Scientist: A tryptophan on a helix stands out at this site, with a phenylalanine in the loop just beyond it. The target is an M17 leucyl aminopeptidase N-terminal domain-containing protein from Myxococcia, possibly just one domain of it. The binder is a nanobody, and both chains are numbered sequentially.

Target: MSRRARIDVEVANLRRLDDCPGDLLILTVFADERPLPGLAGLADWRLCGALSRWFLEGFVTGEAGERVLYPTRGRLSHPKLFLLGLGPRAQHRTDRACLLAREGMAAAIALGAARITCGLFGMERLPTPLERSVPELLATLTADPALELLTLTVEAPLVDRVKEITGMARQA

Starting nanobody: QVQLVESGGGLVQAEGSLRLSCLVSGDTLSVHNVGWYRQAPGKQREFVARINFDGLEGYADSVRGRFTISKDNSKKTLYLQMGSLQPEDTAVYYCRLVEDESYWGQGTQVTVSS

Predicted starting complex, target first:
Amino acid sequence: MSRRARIDVEVANLRRLDDCPGDLLILTVFADERPLPGLAGLADWRLCGALSRWFLEGFVTGEAGERVLYPTRGRLSHPKLFLLGLGPRAQHRTDRACLLAREGMAAAIALGAARITCGLFGMERLPTPLERSVPELLATLTADPALELLTLTVEAPLVDRVKEITGMARQA
Amino acid sequence: QVQLVESGGGLVQAEGSLRLSCLVSGDTLSVHNVGWYRQAPGKQREFVARINFDGLEGYADSVRGRFTISKDNSKKTLYLQMGSLQPEDTAVYYCRLVEDESYWGQGTQVTVSS
Repeated sequence: MSRRARIDVEVANLRRLDDCPGDLLILTVFADERPLPGLAGLADWRLCGALSRWFLEGFVTGEAGERVLYPTRGRLSHPKLFLLGLGPRAQHRTDRACLLAREGMAAAIALGAARITCGLFGMERLPTPLERSVPELLATLTADPALELLTLTVEAPLVDRVKEITGMARQA
Repeated sequence: QVQLVESGGGLVQAEGSLRLSCLVSGDTLSVHNVGWYRQAPGKQREFVARINFDGLEGYADSVRGRFTISKDNSKKTLYLQMGSLQPEDTAVYYCRLVEDESYWGQGTQVTVSS
């Protein structure tokens, strides 16, 4: 029987992130959402606005599938950060989120990451219920046996709901 | 410790082509995002093209379809193939490694005459 990655669910704040044993943090951003919200904004604050400056310079845009590596140099507990674009909010869909998650995980694992922290790839913004979308996302995120730990960061009101969904999905 | 050296700039007539190269020191090209910027006289430096560590390309709208970015990890070289050049493409072109610290080359001049 193949080994399966451990899945943790944490509140998306800096305190919990600091305690997270991760090799790489994936932060997703929409192309048309500024200032950077949520954990992306908090991480950017720790990075002295470096992510926001990249957007102002035009170096990154948040276009769907855009992936940019950022070495955190000790400013975050995760030594590496992927900034991953989700495209415009109006064009976001469950199948796009899963595709972007597959590509982002493959790229992270190719860099040698085994303990990866990420959110829900924007699925919490979609009308599809999380009870349907999160199991599909989890199957995508955990498909590679090289993954040892997946930490899902979610907004505080969603934590218990996502934990329940994750527990039910792991029973299958 | 990363150094970037651009080459291949010069004078070219409108509708012409030019290929820029950027030699990247060390074994960093295969694991980093790299790109090209340009700065015309009296203007701010602007994004031109990027290629991610895993080969995904991105372009500014002003050059999409005319410019092609590529890299050769074995030669540690980033390329920008510029076609259908116009006078407004005249600028100093800079190679950039996408890291916390901005790694820039010294630039190479491209001049497009009418």

Colleague: All the structures and binding effects here are computed, and it would take experiments to confirm them. The starting nanobody has no reliable placement on the target. Each variant is compared with its parent, the best design up to that point.

Scientist: What does N33->Y do in the binder's CDR1?

Colleague: The variant ranks lower. It trades a small amide for a large aromatic ring, but neither version docks convincingly, so no contact explains the drop.

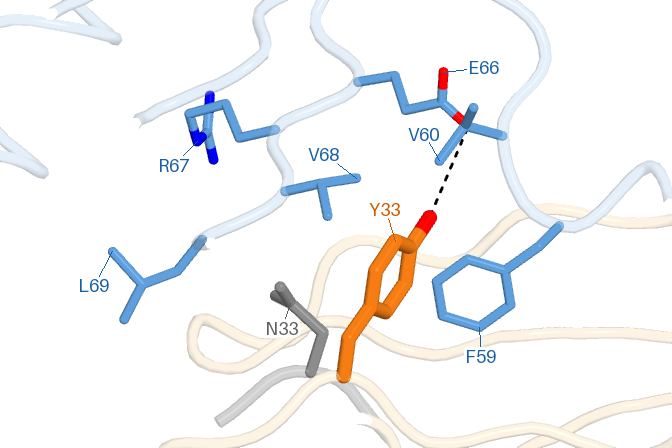
N33->Y near target F59, V68 and L69, with the old side chain gray, the new one orange and target residues blue, as in every close-up. Each close-up shows one of several predicted models, with close polar atoms joined by dashes; the text counts only contacts that most of the models share.

Scientist: And F53->T, in CDR2?

Colleague: Predicted binding is weaker. Threonine offers much less nonpolar surface than phenylalanine, though with the pose still uncertain I can't say what it loses.

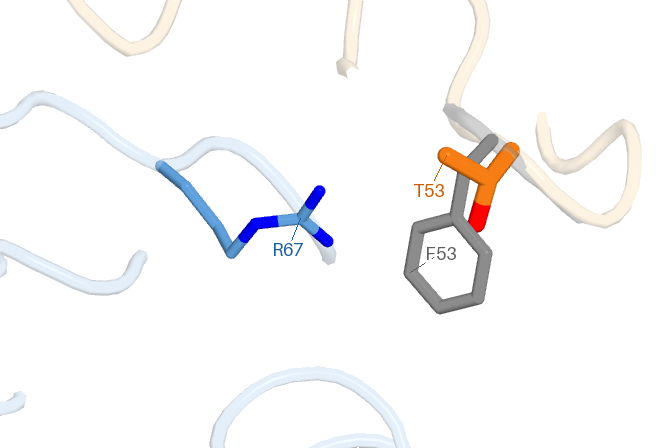
F53->T beside target R67, with the old binder overlaid on the new pose.

Scientist: What about N33->L?

Colleague: It ranks about level with the parent. Leucine is close to asparagine in shape but nonpolar, and the nanobody still has no settled position. The swap isn't kept.

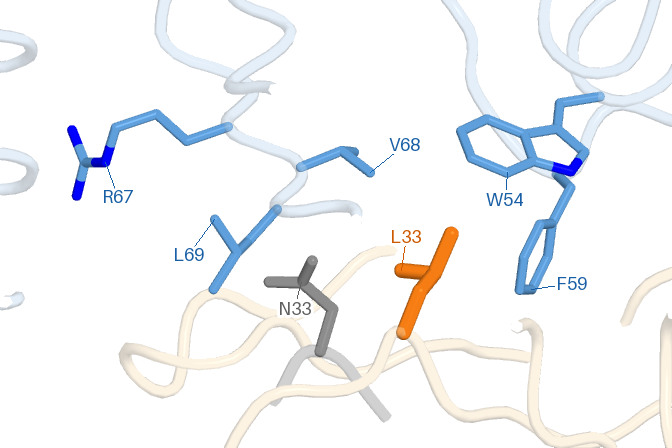
N33->L with target W54, F59, V68 and L69.

Scientist: How does F53->S fare?

Colleague: It is a poorer predicted binder. Again there is no trustworthy pose, but two small hydroxyl side chains now fall short of the ring, which hints that its bulk or hydrophobicity matters.

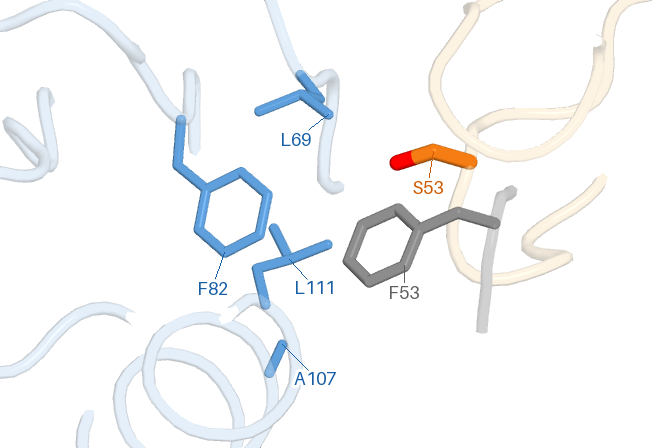
F53->S with target L69, F82, A107 and L111.

Scientist: And its CDR2 neighbor, with D54->L?

Colleague: Computed binding goes down. A negative charge gives way to a hydrocarbon, but the placement is too uncertain to identify a lost partner.

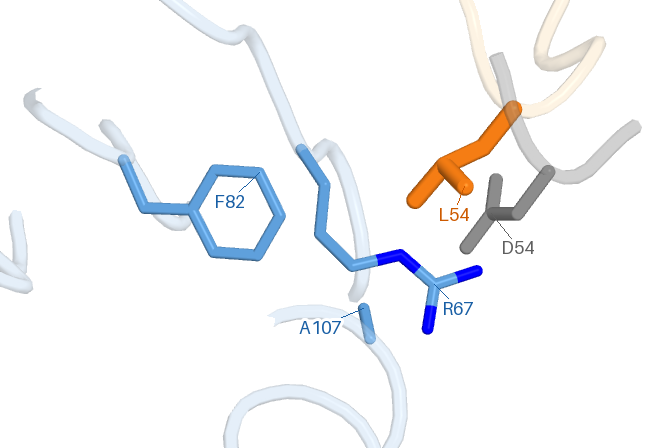
D54->L with target R67, F82 and A107.

Scientist: What happens with D100->N in CDR3?

Colleague: This one ranks higher, and the nanobody now takes a confident pose, with its N100 resting against target Y70. Asparagine keeps the size of aspartate without the charge, so it may be easier to shield from water beside an aromatic ring. This variant becomes the parent.

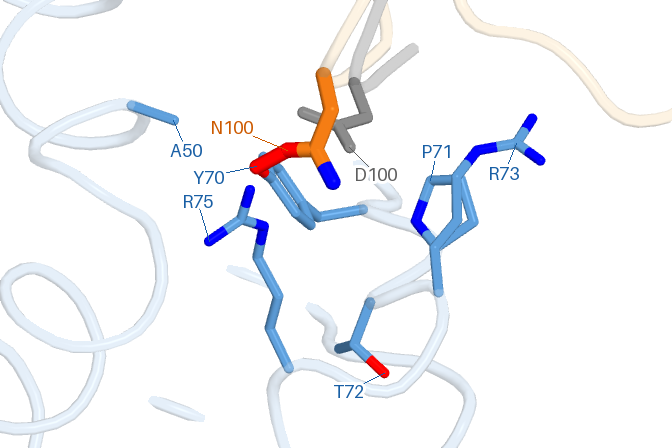
D100->N with target Y70, P71 and R73.

Scientist: On that parent, what does F53->I do?

Colleague: Predicted binding is much weaker. In the parent, binder F53 lies against a hydrophobic patch formed by target L69, F82 and L111. With isoleucine, the pose becomes unreliable again. A shorter side chain that branches near the backbone probably can't cover the patch as a flat ring does.

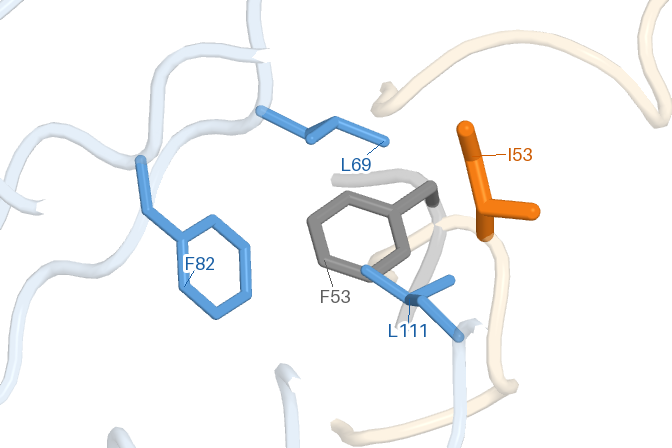
F53->I with target L69, F82 and L111.

Scientist: And F53->L?

Colleague: It also ranks lower, though less severely, and it too loses the defined pose. All four replacements do worse than phenylalanine, two of them hydrophobic, so I infer that this patch needs the ring's size and shape as well as nonpolar character.

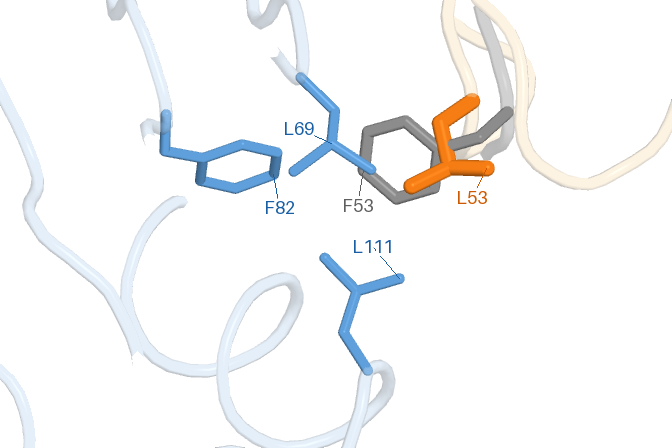
F53->L with target L69, F82 and L111.

Scientist: What about N52->L, also in CDR2?

Colleague: That is a far better predicted binder. The asparagine makes a hydrogen bond to the backbone of target R67, whereas leucine nestles against target F59 and V68. Binder F53 also gains contact with target R67, while binder N33 loses contact with target V68. Covering those nonpolar side chains seems to be worth more than the hydrogen bond. L52 joins N100 in the parent.

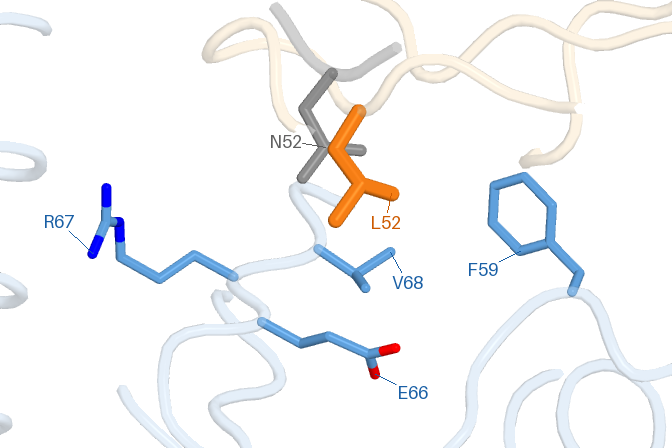
N52->L with target F59, R67 and V68.

Scientist: Then L52->Y?

Colleague: Computed binding drops sharply. Tyrosine still touches target F59 and V68, and it adds packing and a hydrogen bond with target E66, while binder D54 gains packing on target R67. But the binder's framework pays: its Y37 loses a hydrogen bond to target E57, and its F47 comes away from target G58 and F59. The larger ring probably pushes the nanobody out of its seat.

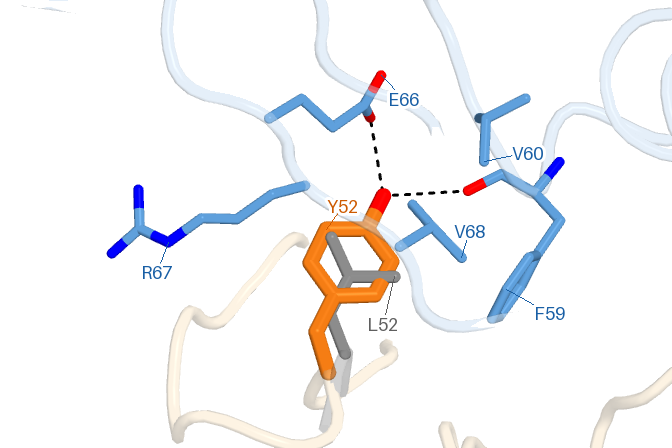
L52->Y with target F59, E66 and V68.

Scientist: How does V98->L do in CDR3?

Colleague: It is predicted to stabilize the complex greatly. Both side chains sit against target W54, the helix tryptophan, and F59, so the partners alone don't explain the gain. Leucine reaches farther and may fill the space by the two rings more snugly. The parent now carries L52, L98 and N100.

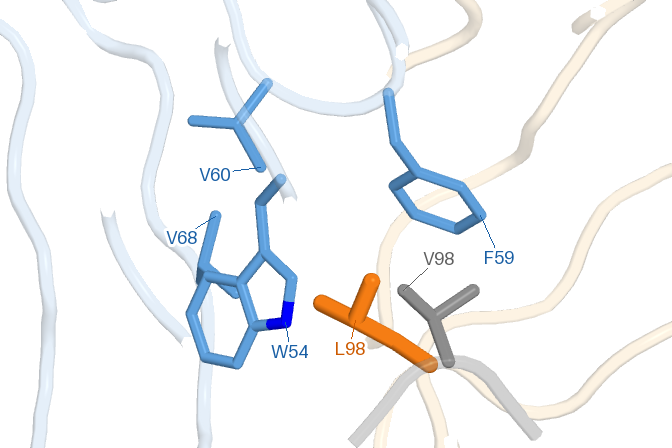
V98->L with target W54 and F59.

Scientist: Back in CDR2, what about D54->R?

Colleague: The variant ranks far lower. Binder D54 forms a salt bridge with target R67, and arginine gives that up, lying against target A107 instead. Binder F53 gains a backbone-to-backbone hydrogen bond with target R67, but binder N33 loses target F59 and binder E99 loses target Y70. Both leucine and arginine remove the negative charge and do worse, which suggests that the charge pair matters.

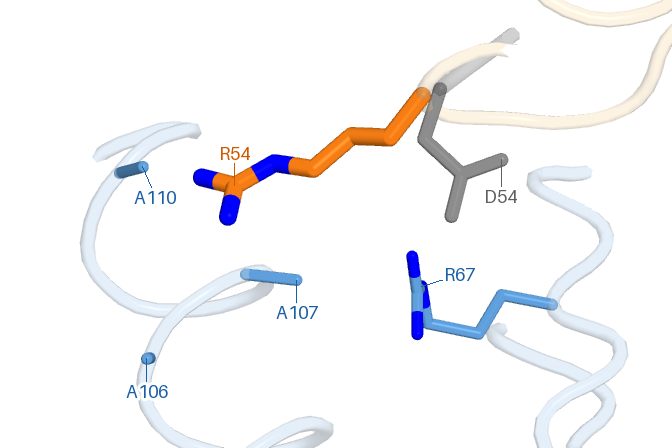
D54->R with target R67 and A107.

Scientist: And E99->G in CDR3?

Colleague: Predicted binding is weaker. The glutamate leans on target Y70 and P71, while glycine only grazes target W54, F59 and Y70. Binder N33 and Y37 both lose contact with target F59 too. A charged side chain can still supply packing, and glycine may also loosen the loop.

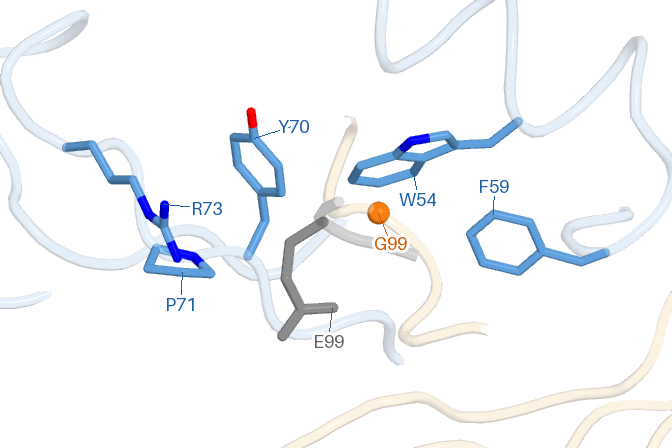
E99->G with target W54, F59, Y70 and P71.

Scientist: What does N33->I do?

Colleague: It is predicted to destabilize the complex severely. In this parent, binder N33 touches target F59 and makes a hydrogen bond to the backbone of target L69. Isoleucine's side chain can't make that bond, and no dependable pose remains. Its branching may also crowd the spot. Leucine lacks the amide too and makes little difference, but only in the starting design, which has no defined pose to lose.

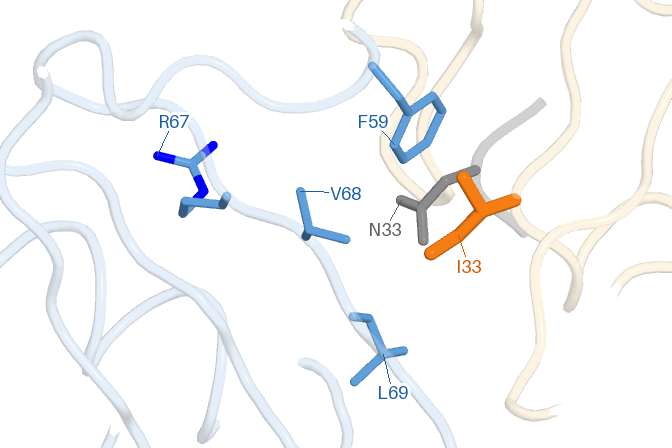
N33->I with target F59, V68 and L69.

Scientist: And V31->I, in the same loop?

Colleague: Computed binding is essentially unchanged. Either residue just brushes target L69, so the extra carbon apparently finds little to do. The parent keeps valine.

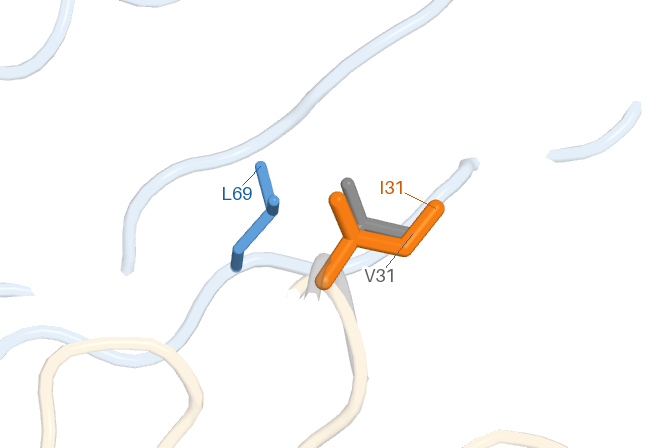
V31->I beside target L69.

Scientist: What about E101->G in CDR3?

Colleague: It ranks about the same. The salt bridge to target R53 disappears, and glycine makes no lasting contact. Meanwhile binder F47 picks up target E57, and binder N100 gains a hydrogen bond to target Y70 and packing on target R73. Those may compensate, or the salt bridge may be worth little. The glutamate stays.

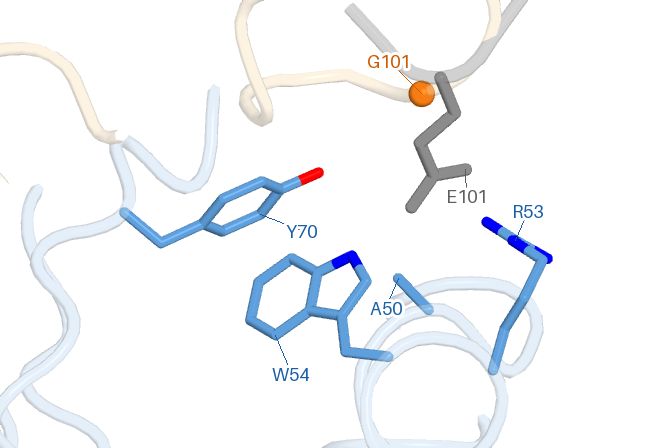
E101->G with target R53, W54 and Y70.

Scientist: How about L56->V in CDR2?

Colleague: Predicted binding holds roughly steady. Leucine rests on target E66, and the shorter valine has no consistent partner, so that contact seems to contribute little. The parent is unchanged.

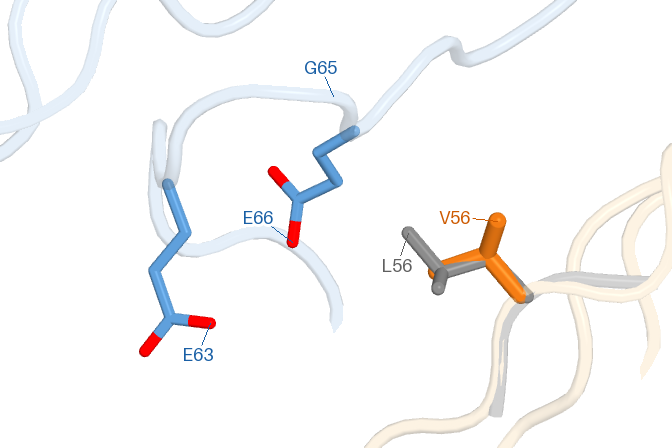
L56->V with target G65 and E66.

Scientist: And L98->W?

Colleague: It is a far poorer predicted binder. Like leucine, tryptophan contacts target W54 and F59, but its surroundings shift. Binder Y37 loses target F59, and binder E101 loses its salt bridge to target R53. Binder E99 leaves target Y70 and forms a salt bridge with target R73, while binder N100 gains packing on target Y70. With leucine ahead of both valine and tryptophan, the space appears to suit a medium-sized side chain.

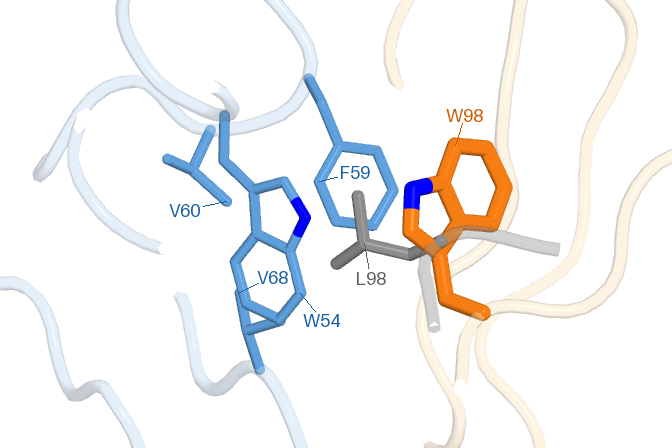
L98->W with target W54 and F59.

Scientist: So which design is best overall?

Colleague: The one carrying D100->N, N52->L and V98->L. It ranks far higher than the start, and its predicted interface is confident.

Final nanobody: QVQLVESGGGLVQAEGSLRLSCLVSGDTLSVHNVGWYRQAPGKQREFVARILFDGLEGYADSVRGRFTISKDNSKKTLYLQMGSLQPEDTAVYYCRLLENESYWGQGTQVTVSS

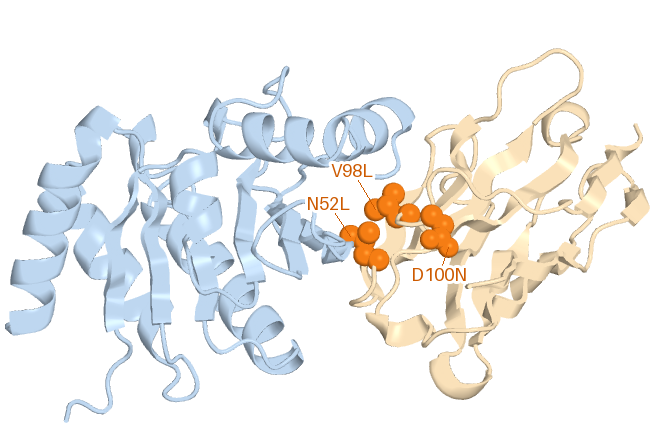
The whole final complex, with the target pale blue, the binder pale orange and the side chains that differ from the start as orange spheres.

Scientist: What does this target want from a binder?

Colleague: The predictions favor closely fitted nonpolar side chains: leucine at binder position 98 against target W54 and F59, leucine at 52 against target V68, and phenylalanine at 53 against target L69, F82 and the stalk of R67.

They also favor particular polar residues on the binder: N33 bonding to the backbone of target L69, D54 pairing with target R67, E99 packing against target Y70 and P71, and a neutral N100, which in the final model makes a hydrogen bond to target R73. Binder Y37, F47 and R50 gather around target F59, and binder R50 and R96 form salt bridges with target E66 and E57 respectively, though no swap tests those four positions. Binder positions 31, 56 and 101 tolerate the swaps tried.

On these predictions, avoid big aromatic rings at binder positions 52 and 98, smaller side chains at 53, isoleucine or tyrosine at 33, glycine at 99, and removing or reversing the negative charge at 54.